A nanobody against a polymerase nucleotidyl transferase domain-containing protein

Our target, from Gammaproteobacteria, has this sequence: MKISDNGLPVVGATARTLGIRSDIDILVISGKVKPNTGGMSVSPPPPYNLPTHRRPAAFGGTGKDPIWKINVVCLSAFQLQYRPDPLQPNKHGFIEPITEMPFEQYQQAIAATLHEWALTGHQK

Our starting nanobody has this one: QVQLQESGGGLVQAGGSLRLSCTTSGLGYYIYLMSWFRQAPGEEREFVGAINIYDGVTDYADSVKGRFTISRDNAKNTFYLQMNSLKTEDTAVYYCAATVYRRDDFFGKRIYWGQGTQVTVSS

Backbone model:
């Protein structure tokens, strides 16, 4: 994948990162989503915590997309939060709504973070 | 694959009780949320309640709070819906659902549904 020439983050697969799927990525109840019921999957650092096919060869993976990162402290401005996955807290977590909200609002909140994502600085 | 099978449905008088069971099977996934839904004829599927597998926290629809209780038996891969003080408006097909992700790829998320069990509450 080609990195954007203007330095703005390129979300390589909008369907992958910004296309939250109802009742797949997060449970939708009467058109609303809640904390602790799913969310956009992410990994805490380092990049090796991502599954093998989700990271490029520079990080021992088989994926072809670069890895993007976001500082979780910015999430509250979008009414989002990071929740570690209690089953695998060192490898997986969710970006989830901070409180119950309409599913469309959650989708738009995720999309609004686009400009907060940055490429990792250790591409080889 | 995760497979879900509901059981315990039937005919019951108003004011009575039933306990539904949902047995899970399958390998290669972690289940992180179990849910119950119901659907009456001509209506949309309605949320009944859910249990977070890790911490056991439950949540219920307002229409069933105080009457229905979700529980699990960790040793048997079985989840229950205890329904007390049943009303005729509780008549529906009840479905369990498992929200899961692949053990080797947490982006591999799915929701699996059971086939449903009929609950009929007569007056």
């Amino acid at each position: 994948m080609k990195i954007s020439d203007n330095g703005l983050p390129v979300v390589g697969a909008t369907a992958r990162t910004l296309g939250i799927r109802s009742d797949i990525d997060i449970l939708v109840i009467s058109g609303k989503v809640k904390p602790n019921t799913g969310g956009m999957s992410v990994s805490p650092p380092p990049p090796y915590n991502l599954p093998t096919h989700r990271r490029p060869a520079a990080f021992g993976g088989t994926g072809k997309d670069p890895i993007w990162k976001i500082n979780v402290v910015c999430l509250s401005a979008f009414q989002l939060q990071y929740r570690p996955d209690p089953l695998q807290p060192n490898k997986h977590g969710f970006i989830e709504p901070i409180t119950e909200m309409p599913f469309e609002q959650y989708q738009q909140a995720i999309a609004a973070t686009l400009h907060e994502w940055a490429l990792t600085g250790h591409q080889k | 694959q995760v497979q879900l099978q509901e059981s315990g449905g039937g005919l019951v008088q108003a004011g009575g009780s039933l306990r539904l069971s949902c047995t899970t099977s399958g390998l290669g996934y972690y289940i992180y949320l179990m849910s119950w839904f119901r659907q009456a004829p001509g209506e949309e599927r309605e949320f009944v309640g859910a249990i977070n597998i890790y911490d056991g926290v439950t949540d219920y629809a307002d229409s069933v709070k105080g009457r229905f209780t979700i529980s699990r038996d960790n040793a048997k891969n079985t989840f229950y819906l205890q329904m007390n003080s049943l009303k005729t408006e509780d008549t529906a097909v009840y479905y369990c659902a498992a929200t899961v992700y692949r053990r080797d790829d947490f982006f591999g998320k799915r929701i699996y549904w059971g086939q449903g069990t009929q609950v009929t509450v007569s007056s």

The site consists mostly of target loops, with Ser41 and Phe94 on strands and His53 and Arg54 in a helix. Numbering is sequential along each chain, with no antibody scheme. Every structure and outcome here is a computational prediction, and none comes from an assay. Each round mutates the nanobody's best version so far, the reference.

We begin with Tyr101→Ile in CDR3, where tyrosine hydrogen-bonds to the target's Asp85 and Gln88 and rests against Asp85 and His92. Here's the predicted takeaway: binding deteriorates. Isoleucine keeps only the His92 contact, probably because it lacks tyrosine's reach and hydroxyl.

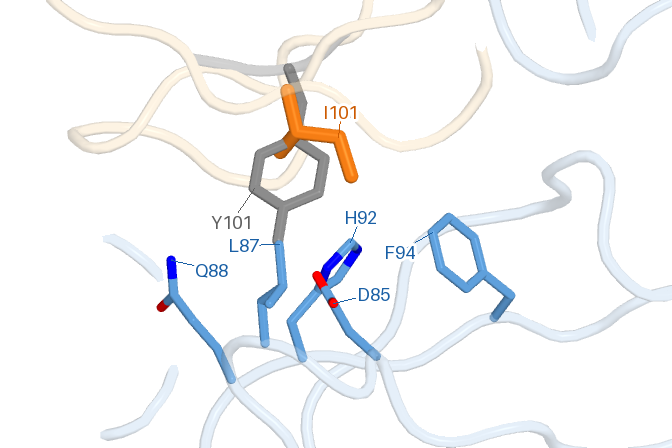
Tyr101→Ile near Asp85, Gln88 and His92, with the old side chain gray, the new one orange and target residues blue. Here and below, any dashes link polar atoms that lie close in one sampled model; the text counts only contacts that most of the models share.

Next is Phe106→Leu. This CDR3 ring lies against the target's Ser41, Pro51, Lys91 and His92, and the residue's backbone hydrogen-bonds to Ser41. Following the mutation, the nanobody is predicted to bind more weakly. Leucine contacts Gln88 and His92, with the backbone bond moving to His92, so it seems unable to span the same surface.

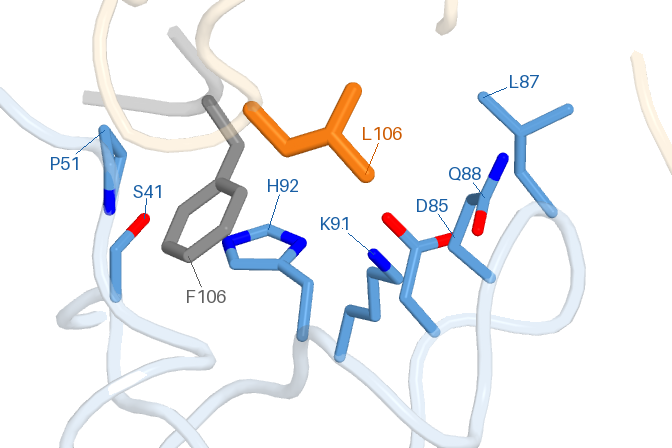
Phe106→Leu among target Ser41, Pro51, Gln88 and His92.

Next door, Phe107→Asp replaces a ring touching the target's Ser41, Leu50, Pro51 and Arg54. Think of it as a large predicted downgrade. No reliable binding arrangement emerges; a short, charged side chain presumably suits this partly hydrophobic patch poorly.

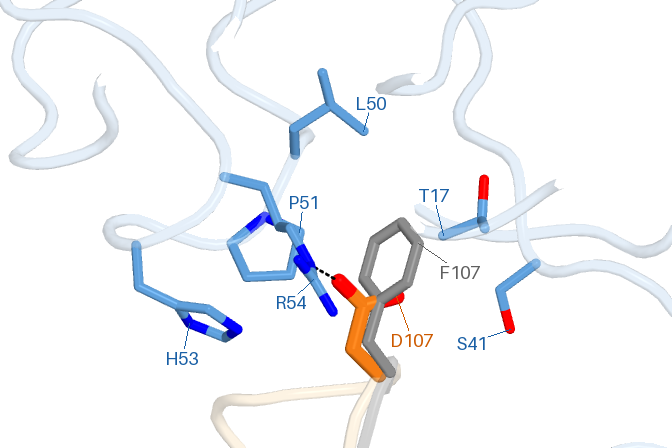
Phe107→Asp near target Leu50, Pro51 and Arg54.

Phe106→Met/Lys109→Asp changes the ring beside target Pro51 and His92, plus a CDR3 lysine that touches Ile24, salt-bridges to Asp25 and hydrogen-bonds to Ser41 and the Gly39 backbone. The variant behaves as a severely compromised binder in the prediction, with no dependable placement. Repulsion from Asp25 is plausible, but we can't separate the mutations.

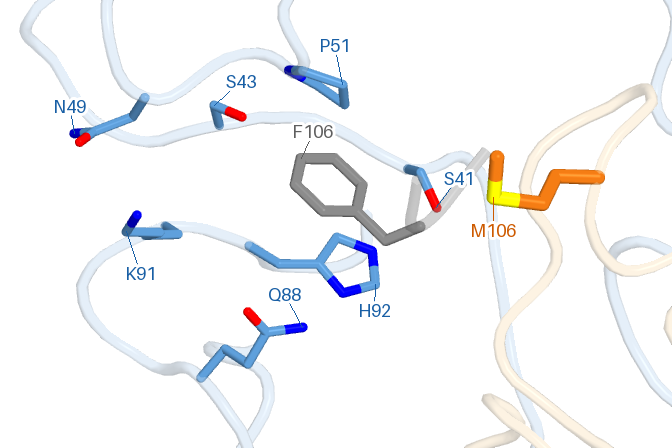
Phe106→Met near target Ser41, Pro51 and His92, with the variant laid onto the earlier design's pose.

Tyr54→Met/Tyr101→His alters a CDR2 ring lying on the target's Pro86 and Leu87, and the tyrosine bonded to Asp85 and Gln88. Versus the reference, this is probably a far weaker binder. Its position on the target is uncertain, and this round alone can't apportion blame.

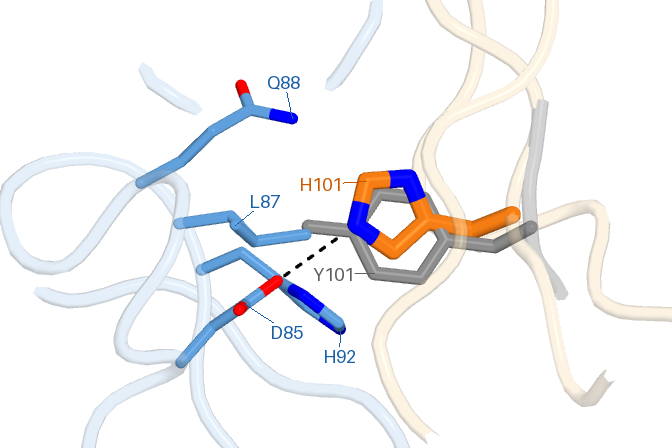
Tyr101→His near target Asp85, Gln88 and His92.

Asn52→Asp, in CDR2, changes a residue hydrogen-bonded to the target's Asn36. The predicted takeaway is that binding deteriorates sharply, and no convincing complex results. Aspartate has nearly the same shape, so the lost hydrogen-bond donor or the added charge may be responsible.

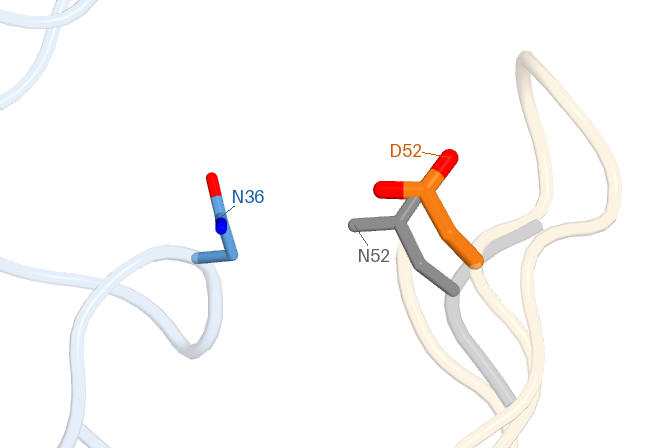
Asn52→Asp beside target Asn36.

Lys109→Ile/Ile111→Val changes the lysine paired with target Asp25 and a CDR3 isoleucine touching Asp23 and Ile24. Afterward, the nanobody is expected to bind much more weakly, and it can't be placed reliably. Losing the lysine's polar network is a reasonable suspect, though valine may contribute.

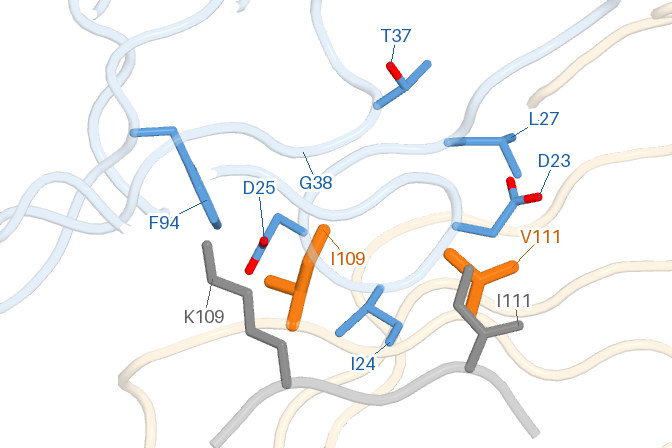
Lys109→Ile/Ile111→Val near target Asp23, Ile24 and Asp25.

Tyr54→Phe removes the hydroxyl from the ring on target Pro86 and Leu87. Think of this as neutral for predicted binding. Phenylalanine keeps both contacts, suggesting the hydroxyl adds little. The starting design remains our reference.

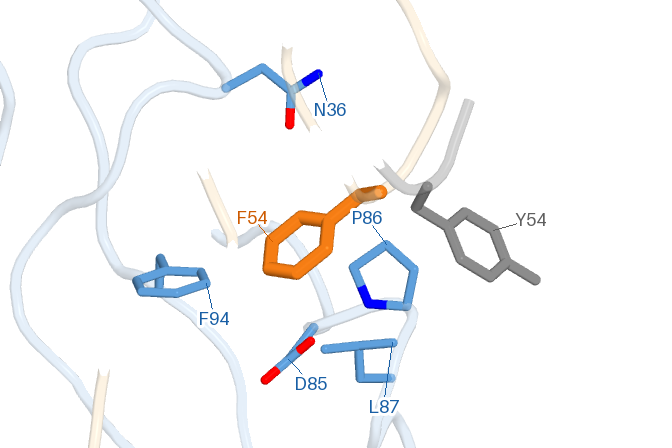
Tyr54→Phe beside target Pro86 and Leu87.

Phe107→Glu returns to the ring against target Ser41, Leu50, Pro51 and Arg54. The modelled variant is a badly compromised binder. Glutamate touches Thr17 and salt-bridges to Arg54, but the nanobody's Asp105 loses its own bridge to that arginine. Apparently we have just exchanged salt bridges while giving up hydrophobic packing.

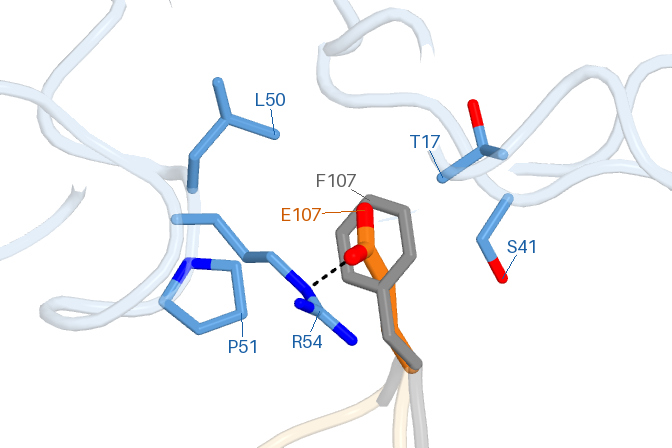
Phe107→Glu near target Thr17, Pro51 and Arg54.

Phe107→Tyr adds a hydroxyl to that same ring. Against the reference, it is probably the weaker binder. Tyrosine hydrogen-bonds to the target's Ser43 and the backbone of Val42 and Ser43, but leaves Leu50. The new bonds may not repay the cost of burying a polar group.

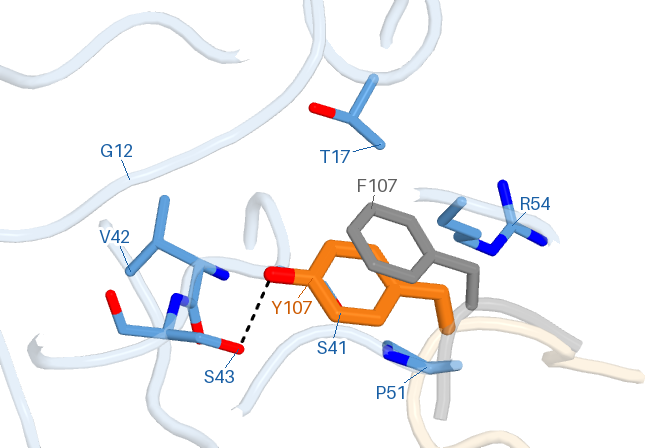
Phe107→Tyr near target Ser41, Val42, Ser43 and Pro51.

Thr99→Asn/Ile111→Tyr changes a CDR3 threonine with no consistent target contact and the isoleucine on target Asp23 and Ile24. The takeaway here is that predicted binding improves. Asparagine hydrogen-bonds to the Asp23 backbone, while tyrosine keeps isoleucine's contacts and reaches Leu27, which the nanobody's Phe37 releases. Either mutation could be helping, and both enter the new reference.

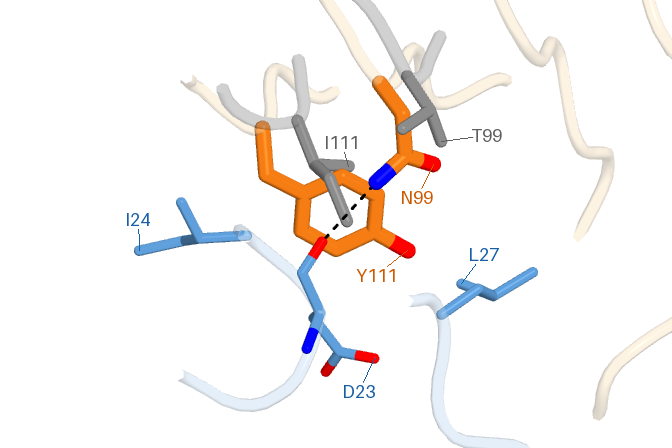
Thr99→Asn/Ile111→Tyr beside target Asp23, Ile24 and Leu27.

Ile53→Val shortens a CDR2 residue with no lasting hold on the target. Following this mutation, the nanobody is predicted to bind more strongly. Valine makes no steady contact either, but the nanobody's Asp55 now meets target Pro86, so the loop may settle differently. We carry Val53 forward.

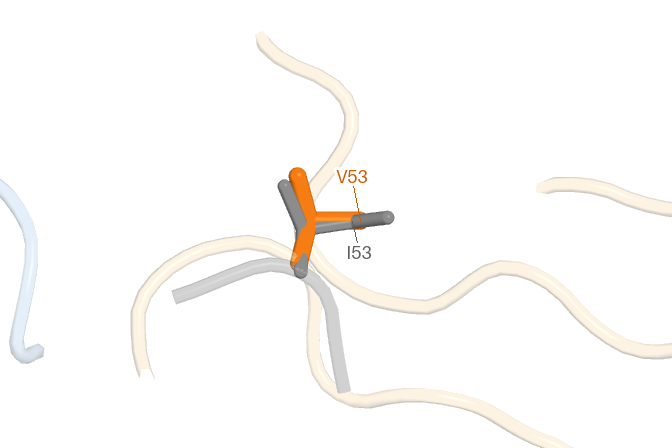
Ile53→Val, with no target residue close enough to draw.

Now Tyr101→His comes alone, replacing the tyrosine that engages target Asp85, Gln88 and His92. Consider it a major downgrade to computed binding. Histidine retains only the Asp85 hydrogen bond. Like isoleucine, it does just part of tyrosine's job, which suggests that packing and polar reach are needed together.

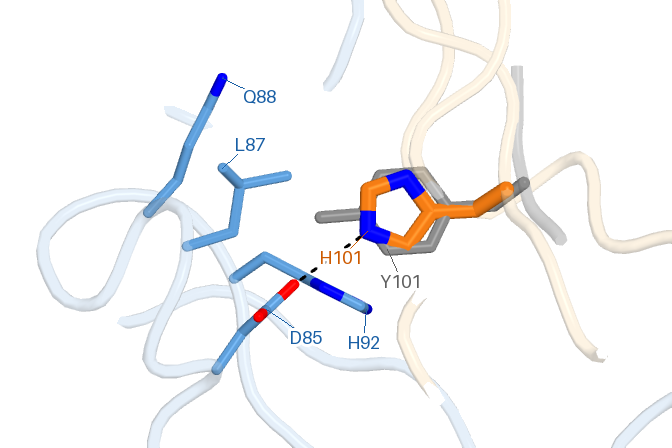
Tyr101→His beside target Asp85, Gln88 and His92.

Ser35→Val changes a CDR1 serine that only grazes the target's Leu27. The variant behaves as a much poorer binder in the prediction. Valine does pack against Leu27, but the nanobody's Asn52 loses its hydrogen bond to the target's Asn36 backbone. Perhaps the branched side chain nudges its surroundings out of place.

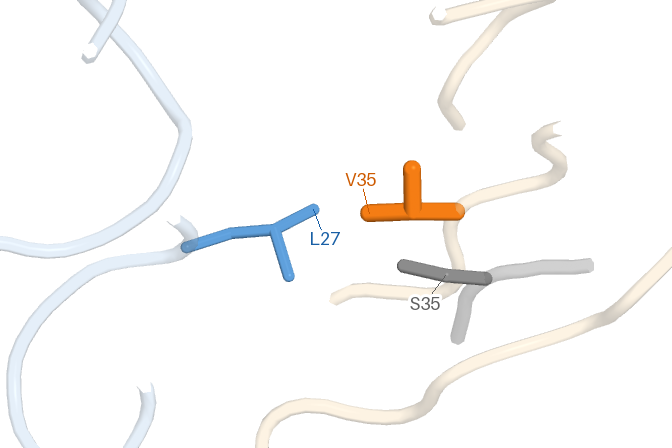
Ser35→Val beside target Leu27.

Leu33→Tyr enlarges a CDR1 residue lying against target Leu27 and Thr37. Versus the reference, this is probably a far weaker binder. Tyrosine keeps both partners, while the nanobody's Asp55 leaves target Pro86. Crowding is possible, but the contacts don't explain so large a drop.

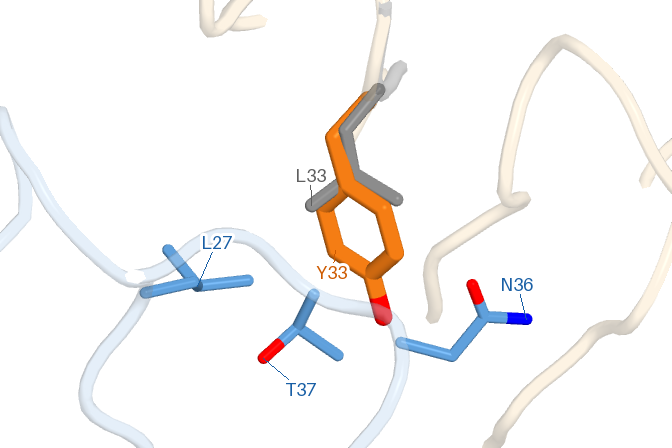
Leu33→Tyr near target Leu27, Asn36 and Thr37.

Asn99→Gln/Tyr111→Leu changes the asparagine bonded to the target's Asp23 backbone and the ring on Asp23, Ile24 and Leu27. Here the prediction is that binding deteriorates greatly. Glutamine only brushes this loop and Thr37, and leucine holds just Asp23. The lost bond, the lost packing or both may be the cause.

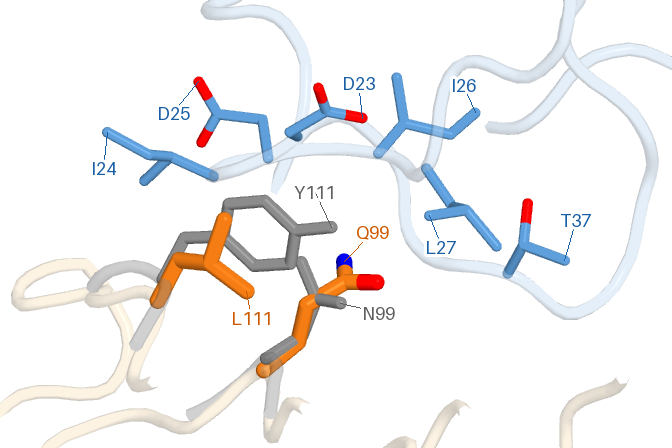
Asn99→Gln/Tyr111→Leu near target Asp23, Ile24 and Leu27.

Tyr54→Gly removes the side chain resting on target Pro86 and Leu87. With this mutation, the nanobody is expected to bind more strongly. Glycine hardly reaches either residue, but the nanobody's Tyr32 gains hydrogen bonds to the target's backbone at Ile24 and Asp25, and framework Phe37 meets Ile29. Less bulk or more flexibility may allow better seating, a benefit phenylalanine would not offer. Gly54 joins the reference.

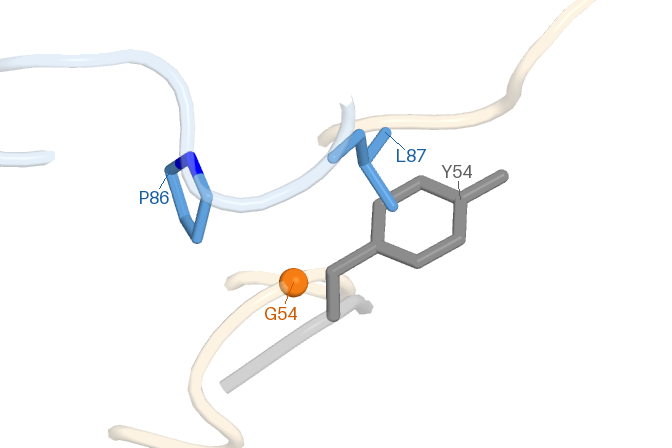
Tyr54→Gly beside target Pro86 and Leu87.

Asp59→Thr replaces a CDR2 aspartate salt-bridged to the target's Lys34. Think of it as a neutral mutation for predicted binding. Threonine finds no steady partner, and the nanobody's Phe37 leaves target Ile29. The bridge apparently adds little, perhaps because water competes for its charges. The reference keeps Asp59.

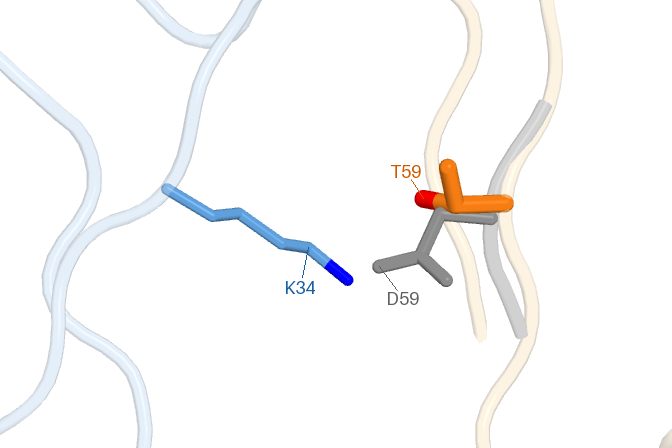
Asp59→Thr beside target Lys34.

The best design overall carries Ile53→Val/Tyr54→Gly/Thr99→Asn/Ile111→Tyr. It is predicted to bind far better than the start, with a confidently modelled interface.

Here is its sequence: QVQLQESGGGLVQAGGSLRLSCTTSGLGYYIYLMSWFRQAPGEEREFVGAINVGDGVTDYADSVKGRFTISRDNAKNTFYLQMNSLKTEDTAVYYCAANVYRRDDFFGKRYYWGQGTQVTVSS

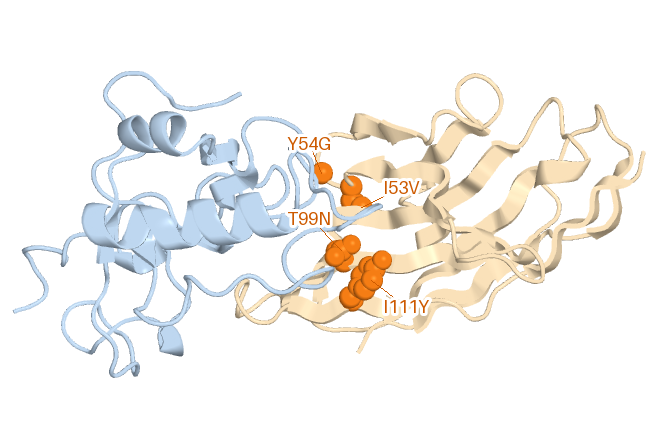
The final complex, with the target pale blue, the nanobody pale orange and side chains that differ from the start as orange spheres.

So what does this target want? The predictions favor an aromatic CDR3: Tyr101 to engage the target's Asp85, Gln88 and His92, and phenylalanines at 106 and 107 to cover its Leu50 and Pro51. Along the target loop from Asp23 to Leu27, they favor the nanobody's Asn99 and Tyr111 together, and probably a positive Lys109 facing Asp25, though none of these was changed alone.

Elsewhere on the nanobody, they favor the neutral amide of Asn52 opposite target Asn36, the smaller Val53 and Gly54, and keeping Leu33 and Ser35 near target Leu27. The salt bridge from Asp59 looks optional. They argue against acids at 52 or 107, a hydroxyl at 107, the smaller replacements tried at 101 and 106, and extra bulk at 33 or 35. In these models, a new contact is no guarantee of better binding, so always check what it displaces.